# Fitting a helical minibinder to ING3

A long helical surface poses an awkward chemical problem: greasy side chains need covering, while the charges scattered among them need partners or access to water. The target here is such a surface, on a helical segment of inhibitor of growth family member 3 (ING3). The binder has 93 residues, with two helices joined by a loop. Nothing here is measured: all structures and effects on binding are computed.

Target sequence: MLYLEDYLEMIEQLPMDLRDRFTEMREMDLQVQNAMDQLEQRVSEFFMNAKKNKPEWREEQMTSIKKDYYKALEDADEKVQLANQIYDLFSHRSQKSITK

Starting binder: MILELLKEALELLKAARKAEKRITNLFERIEENADDDEKEPLLKKVKNLKKDSSKLFNKAEDLQEEVLKIVTTIVRRIRRRLREEEEEEEEEE

Backbone model:
Amino acid sequence: MLYLEDYLEMIEQLPMDLRDRFTEMREMDLQVQNAMDQLEQRVSEFFMNAKKNKPEWREEQMTSIKKDYYKALEDADEKVQLANQIYDLFSHRSQKSITK
Amino acid sequence: MILELLKEALELLKAARKAEKRITNLFERIEENADDDEKEPLLKKVKNLKKDSSKLFNKAEDLQEEVLKIVTTIVRRIRRRLREEEEEEEEEE
Repeated sequence: MLYLEDYLEMIEQLPMDLRDRFTEMREMDLQVQNAMDQLEQRVSEFFMNAKKNKPEWREEQMTSIKKDYYKALEDADEKVQLANQIYDLFSHRSQKSITK
Repeated sequence: MILELLKEALELLKAARKAEKRITNLFERIEENADDDEKEPLLKKVKNLKKDSSKLFNKAEDLQEEVLKIVTTIVRRIRRRLREEEEEEEEEE
């Protein structure tokens, strides 16, 4: 009885944990997609306005653009790390696995 | 099957990350080159890489959703079988 209820609780948690991890990855991908869309737009605006603006404006925009694309790479790396953690969970057969 | 799907999804996500890295590298080149003649081909490559990354991620999501369905089904079957076995033992006694 206690063993069965503990086991059932553990195996029911696995689908919920997986859904949470996949949702987190989707949210990170949306952040990356939004960042890349914004970068494309900002670079296009930079080129349309570069000749008619002061050098100080050009440097400010370049600094901001650099900051944004480094942040986007961080989010993309976290996405891959989460996917790798999920793969490792099933590959190494945790003591909490119910697939046996 | 679960491991195969997860591995395929992981490779698709790595490919999407690689495309995203190329986008940032292209932005760095665009930043370094203020020449209007060079910006249009680079921006077109960025647009194509964004499209590729989105497609790769969507395919990875489809595979992950399939894994979620399989795991949910397995868990439901195990729960039903264990509950049926417990009920049978109680009825026999």

The binder's first helix runs from around target F90 toward target Y69, and its second returns past target R26 to target L4. Mutations always refer to the binder, and each variant is compared with the current lead, the best design up to that point.

## T24V/E32P

What is the verdict on T24V/E32P: tighter, looser or the same binding? Tighter, by prediction.

In the first helix, valine keeps threonine's contacts with target Y69 and L73 and adds Y70. Trading a hydroxyl for a methyl plausibly suits these greasy neighbors. In the loop, E32 has no steady partner, whereas proline meets target F46 and M62. Either could explain the gain, and both enter the current lead.

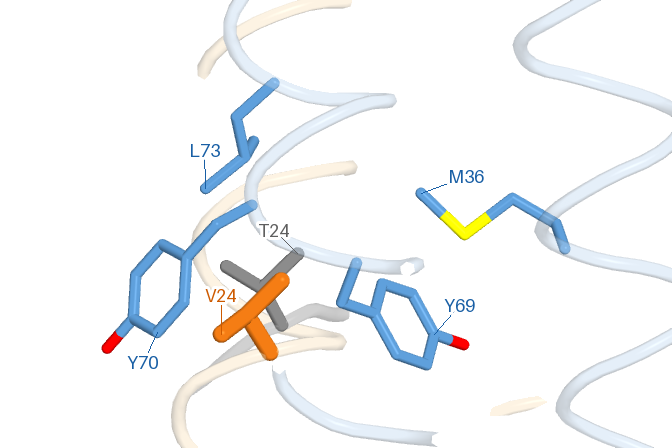
T24V beside target Y69, Y70 and L73, with the old side chain gray, the new one orange and target residues blue. These views use one predicted model apiece and draw its polar contacts as dashes; the discussion ignores those that don't recur across predictions.

## V24N/F27L

Does V24N/F27L raise binding? It doesn't; predicted binding falls.

Polar asparagine keeps target Y70 but lets go of Y69 and L73. One turn along, leucine only grazes target V43 and I65, against which F27 rests. Thinner hydrophobic contact is a likely cause, though the mutations cannot be separated. The current lead stays.

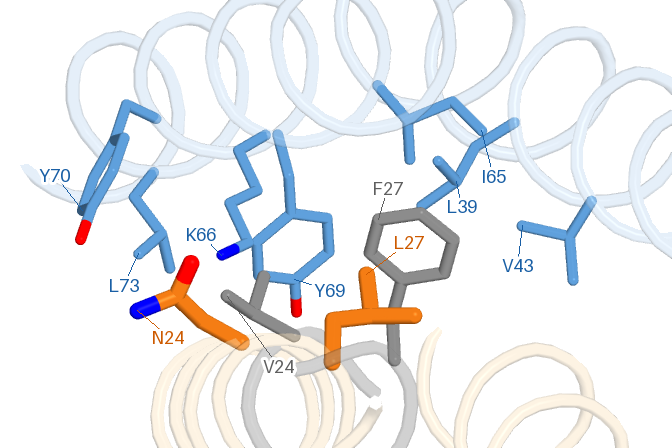
V24N and F27L near target V43, I65, Y69, Y70 and L73.

## K7V/R17S

By the best estimate, does K7V/R17S strengthen, weaken or preserve binding? It preserves it, by this estimate.

Valine touches target Y87 as lysine does. Serine gives up R17's salt bridge to target D77 and most of its contact with A76 and V80. Binder K21 now pairs with D77, which may compensate. Neither mutation is kept.

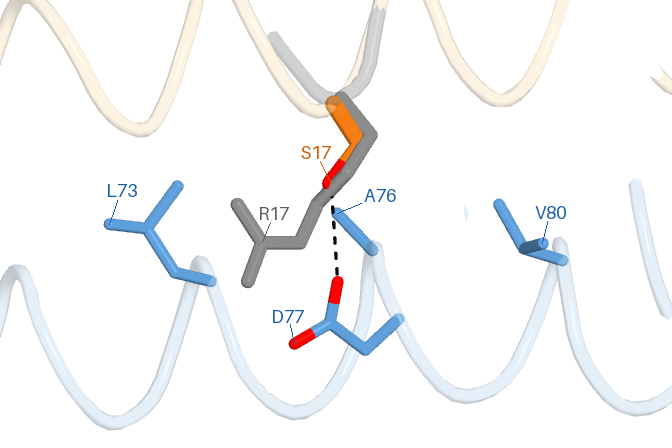
R17S facing target L73, A76, D77 and V80.

## K39R/L43R

Does K39R/L43R sacrifice binding strength? No, predicted strength is preserved.

Both positions lie early in the second helix, against target F47. R39 maintains that contact, while R43 finds no steady partner, suggesting that the leucine contributes little here. The current lead is unchanged.

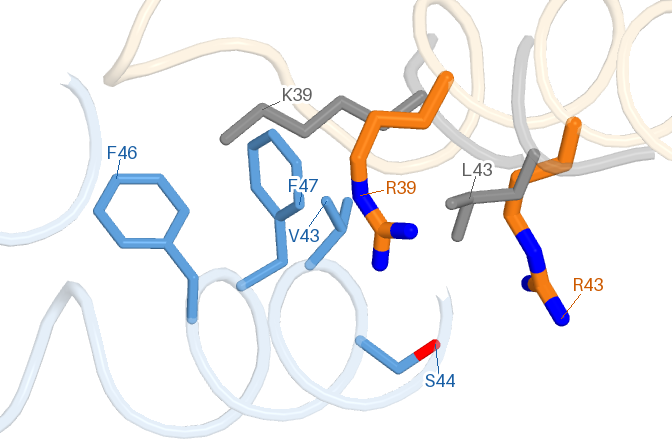
K39R and L43R near target V43, S44 and F47.

## K7R/R17H/L43Y/F57L

What is the expected outcome of K7R/R17H/L43Y/F57L? Probably unchanged binding.

R7 stays against target Y87, and H17 replaces the salt bridge to target D77 with a hydrogen bond. Y43 only brushes target F47. Midway along the second helix, L57 retains phenylalanine's contact with target D29 but loses K79. The set seems tolerated, but is not adopted.

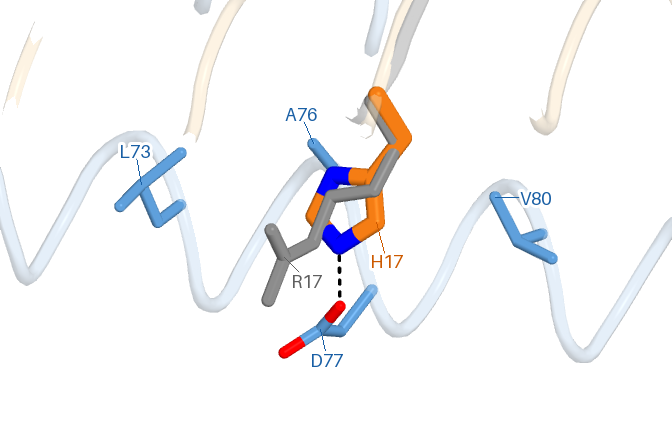
R17H alongside target A76, D77 and V80.

## I23V/E28M/E61R/L82H

Is binding tighter, looser or the same with I23V/E28M/E61R/L82H? Looser, in the model.

E61R replaces a salt bridge to target R26 with a potentially repulsive positive charge. The more polar H82 leaves target L4 and Y7 for L8. M28 loses the hydrogen bond to target Y70 but lies against it and K66, while V23 still touches target M36 and Y69. With several plausible culprits, the set is dropped.

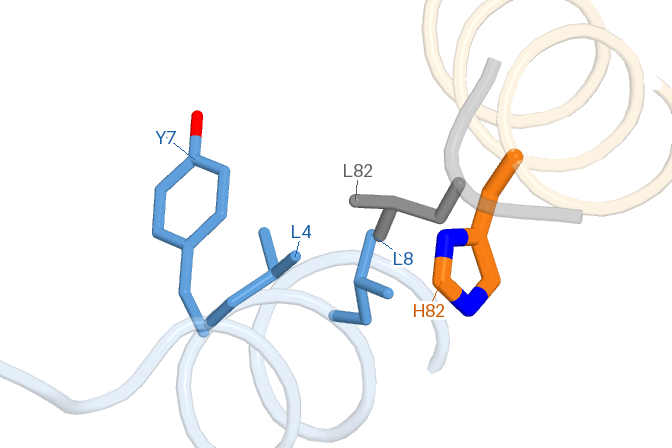
L82H near target L4, Y7 and L8.

## L10Y/L43M

Does L10Y/L43M raise binding? It doesn't; computed binding is flat.

Tyrosine extends position 10's reach from target A83 and N84 to V80. Methionine at 43 exchanges target F47 for E40, V43 and S44. Binder R17 meanwhile loses some packing, perhaps offsetting the broader coverage. The current lead stands.

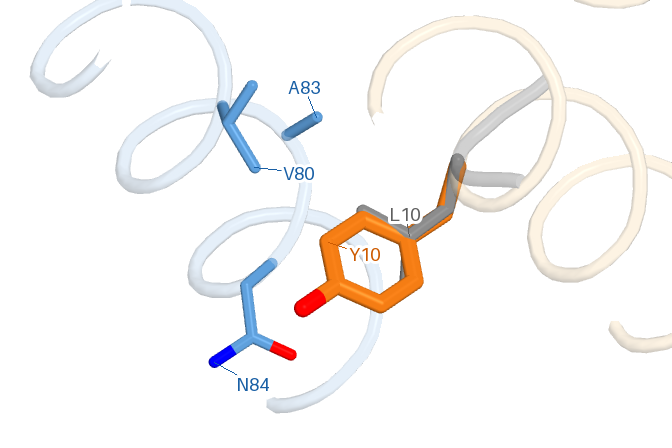
L10Y against target V80, A83 and N84.

## L6F/D35L/K50R/R79K

Would L6F/D35L/K50R/R79K be estimated to strengthen, weaken or preserve binding? To preserve it.

F6 adds target L18 and F22 to leucine's contacts with I86, Y87 and F90. Loop position 35 has no steady partner either way. R50 still pairs with target D37 and E40, and K79 with target E12, as befits swaps that conserve charge. Nothing is carried forward.

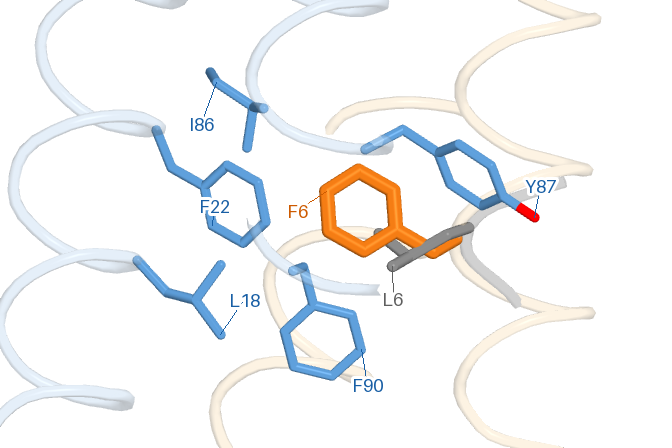
L6F among target L18, F22, I86, Y87 and F90.

## I23V/L68M

Does I23V/L68M sacrifice binding strength? Yes, predicted strength drops.

The shorter V23 keeps target Y69 but loses M36. In the second helix, M68 adds target L18 and F22 to leucine's P15 and R19. Lost packing at 23 or the cost of ordering a flexible methionine could be responsible, but the contacts don't settle it. Both are discarded.

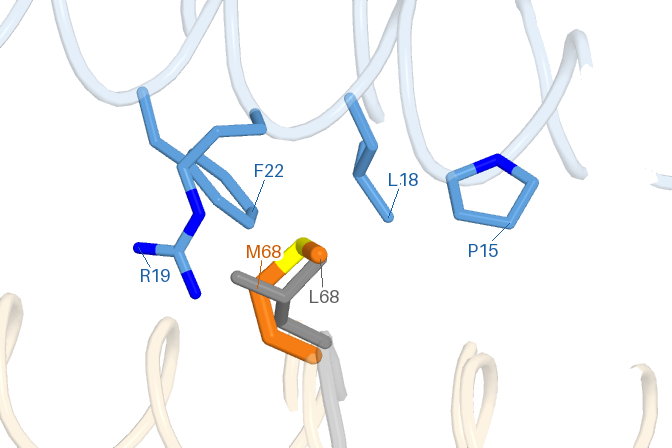
L68M beside target P15, L18, R19 and F22.

## F27A/E61Y

What outcome is expected from F27A/E61Y? Probably improved binding.

Alanine gives up the ring's contacts with target V43 and I65 and sits against Y69. Binder I30 gains target V43 and M62, and binder E28 gains a backbone hydrogen bond with target K66, so removing bulk may let this end settle closer. Y61 trades the salt bridge with target R26 for packing against it, an arrangement that aromatic rings and arginine often adopt. Credit cannot be divided, and both join the current lead.

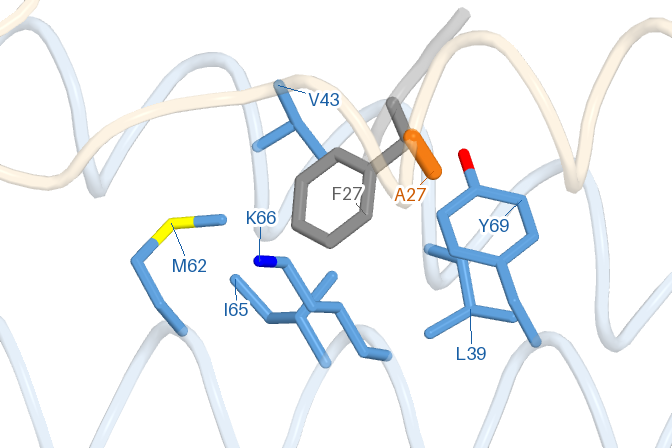
F27A amid target V43, M62, I65, K66 and Y69.

## I2M/R17M/P32Y/L43M

What is the verdict on I2M/R17M/P32Y/L43M: tighter, looser or the same? Much looser, by prediction, with no reliable placement of the binder.

In the current lead, I2 touches target F90, R17 pairs with target D77, P32 has a backbone hydrogen bond with target R58, and L43 meets target V43 and S44. The new contacts cannot be read. Earlier variants tolerate L43M and the loss of R17, which casts some suspicion on positions 2 and 32. The variant is set aside.

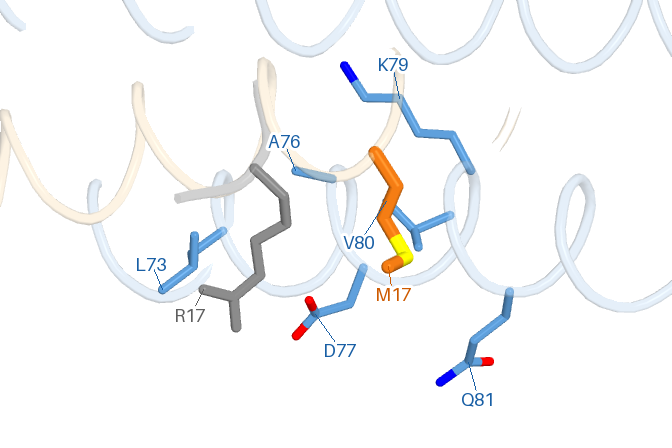
R17M near target L73, D77 and V80, with the variant laid onto the earlier design's pose.

## L3K/S54R

Does L3K/S54R raise binding? It doesn't; predicted binding falls sharply.

Near the binder's N-terminus, L3 lies against target Y87, F90 and S91. Lysine loses F90 and brings a charge to an aromatic patch. In the second helix, R54 hydrogen-bonds to target Q33, which serine hardly reaches. L3K looks the likelier cause, though it is not tested alone. Neither is kept.

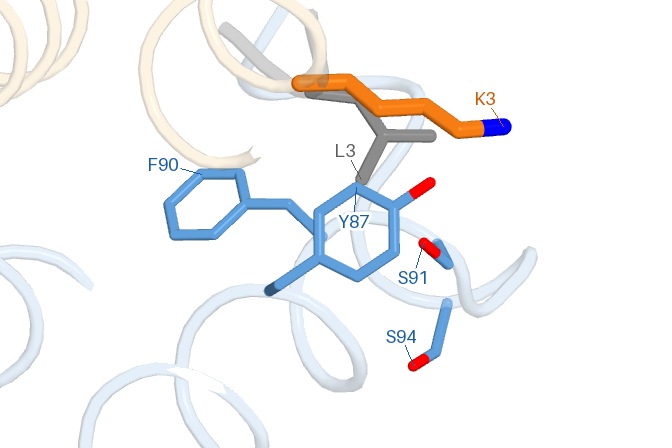
L3K next to target Y87, F90 and S91.

## L3A/E86G

What is the best estimate for L3A/E86G: strengthened, weakened or preserved binding? Weakened, by this estimate.

Alanine loses target F90 and only skims Y87 and S91, again suggesting that this patch favors a sizeable hydrophobe. Near the other terminus, glycine nearly abandons E86's contact with target L4 and may also fray the helix. The current lead remains.

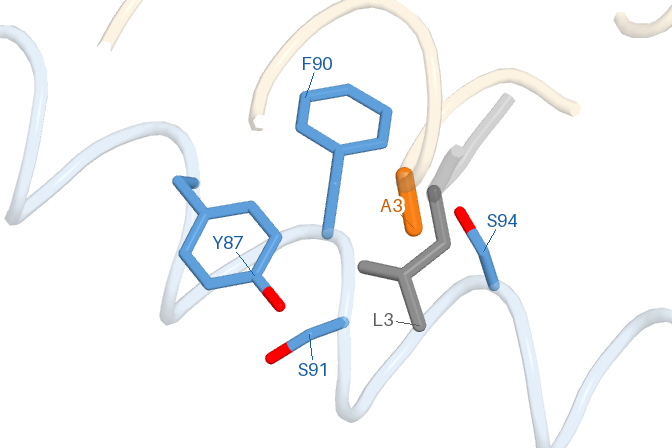
L3A opposite target Y87, F90 and S91.

## I30V/F57Y

Does I30V/F57Y sacrifice binding strength? Yes, the modelled loss is large.

In the loop, V30 keeps target F47 and gains F46, but loses V43, M62 and the backbone hydrogen bond with K66. Y57 shifts from target R26 toward V32 and Q33 and hydrogen-bonds to K79, while binder E20 loses its salt bridge to that lysine. Either small change may disturb a close fit, and both are dropped.

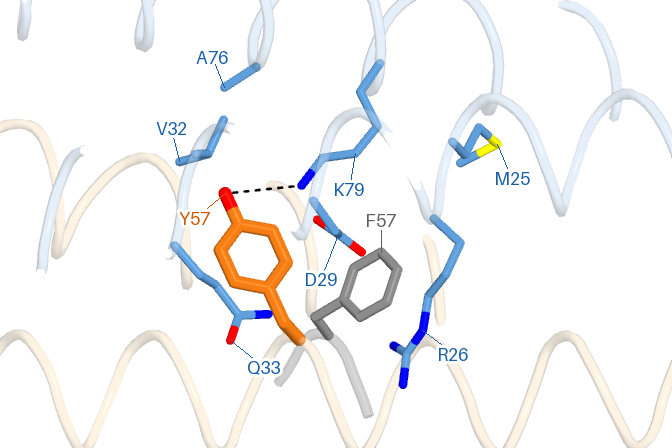
F57Y among target R26, D29, V32, Q33 and K79.

## L10D/I23V/F57L/R79Y

What is the expected outcome of L10D/I23V/F57L/R79Y? Probably greatly diminished binding.

D10 puts a charge where leucine covers target A83 and N84, and scarcely makes contact. Y79 stays against target L8 and E12 but forfeits the salt bridge. L57 loses target R26 and K79, while V23 keeps target Y69 and adds M36. Since an earlier lead tolerates F57L, the charge changes are reasonable suspects. The set is not adopted.

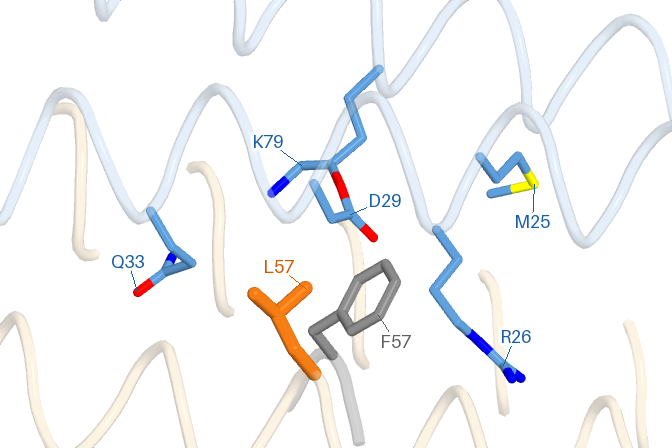
F57L near target R26, D29, Q33 and K79.

## I23M/F57S

Does I23M/F57S give tighter, looser or the same binding? Far looser, as computed.

M23 moves from target Y69 to M36. Serine loses phenylalanine's contact with target R26 and only grazes D29 and K79, probably leaving a gap that leucine would partly fill. The backbone hydrogen bonds with target K66 also vanish. The current lead is retained.

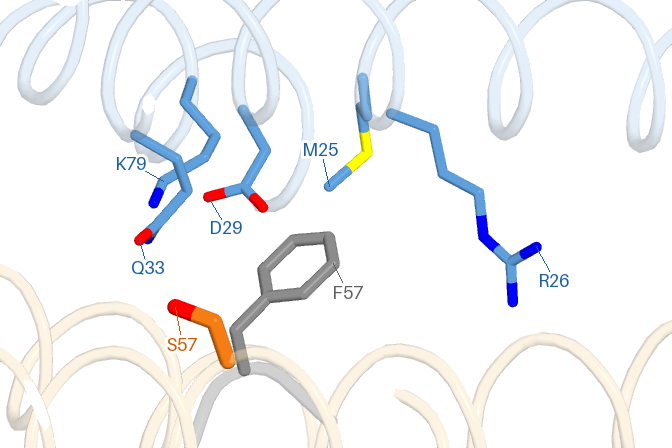
F57S facing target R26, D29 and K79.

## L13V/E28M/K39F/Q64N

Does L13V/E28M/K39F/Q64N raise binding? It does, according to the prediction.

V13 nestles against target K79, V80 and A83, where leucine makes only glancing contact. M28 loses the hydrogen bond to target Y70 but keeps the backbone bond with K66 and lies along both residues. F39 extends lysine's contact with target F47 to V43 and S44, and N64 keeps target F22 while releasing M25.

Better hydrophobic fit may explain the gain, but no mutation is isolated, and E28M also appears in an earlier losing set. All four enter the current lead.

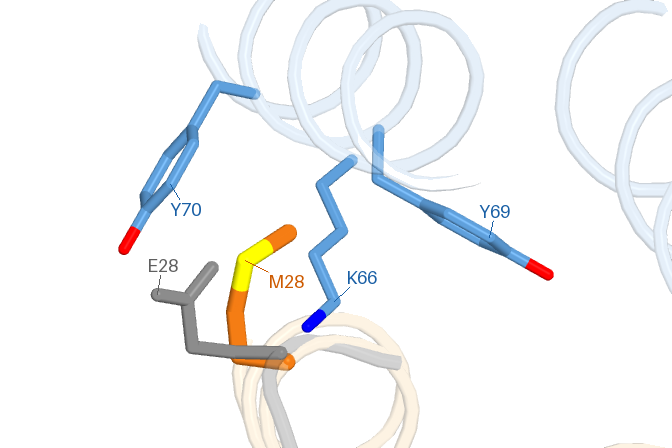
E28M beside target K66, Y69 and Y70.

## K7F/S54R

By the best estimate, does K7F/S54R strengthen, weaken or preserve binding? It preserves it, by this estimate.

F7 touches target Y87, like the lysine it replaces. R54 turns serine's faint contact with target Q33 into a hydrogen bond and pairs with target D37, while binder K50 loses some packing. Tolerance of S54R here points further toward L3K as the cause of the earlier drop. Neither mutation is kept.

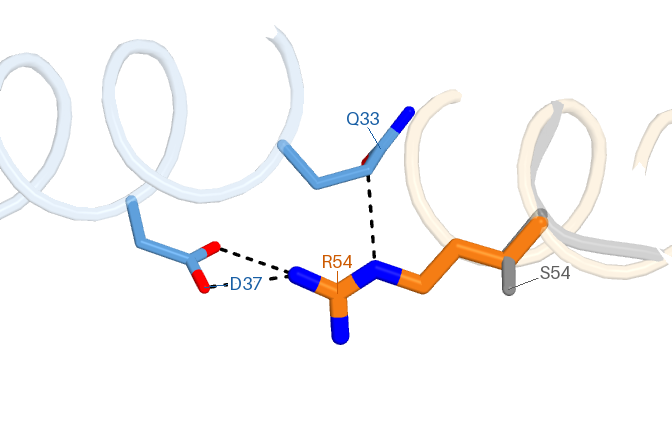
S54R with target Q33 and D37.

## The final design

The best design overall carries L13V/T24V/F27A/E28M/E32P/K39F/E61Y/Q64N. Its predicted binding is far better than the starting binder's, and its interface is modelled with confidence.

Final binder: MILELLKEALELVKAARKAEKRIVNLAMRIEPNADDDEFEPLLKKVKNLKKDSSKLFNKAYDLNEEVLKIVTTIVRRIRRRLREEEEEEEEEE

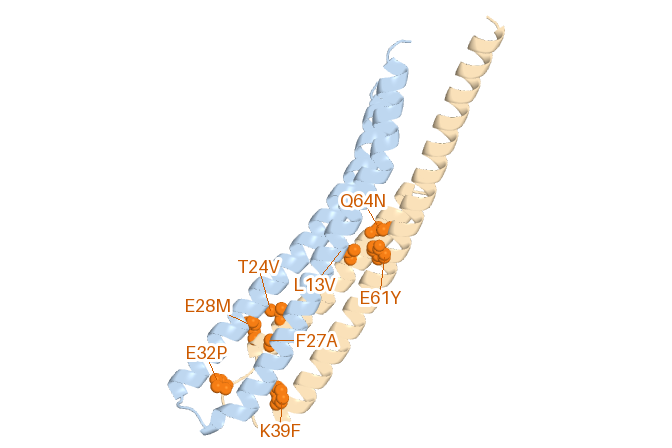
The whole final complex, with the target pale blue, the binder pale orange and side chains that differ from the start as orange spheres.

## What this target wants from a binder

The predictions favor hydrophobic side chains of the right size along both helices, although grouped mutations make each preference an inference. Binder L3 covers target Y87 and F90, and L10 covers target A83 and N84, with V13 alongside. Around target K66, Y69 and Y70, the favored combination is I23, V24, a small A27 and M28. In the loop, it is I30, which touches target V43, F47 and M62, together with P32.

On the second helix, the predictions favor F39 against target F47, a substantial hydrophobe at 57, and tyrosine at 61 against target R26. Binder L68, V71, V75 and L82 follow the target's greasy stretch from F22 to L4. Positive charges at 50 and 79 complement target D37 and E12, while positions 7, 17 and 43 accept varied chemistry.

The changes to avoid, judging by variants predicted to bind less well, are charge at 3 or 10, a tiny side chain at 3 or 57, asparagine at 24 and arginine at 61. Replacing I23 or I30 also calls for caution, since every variant that does so fares worse in the model.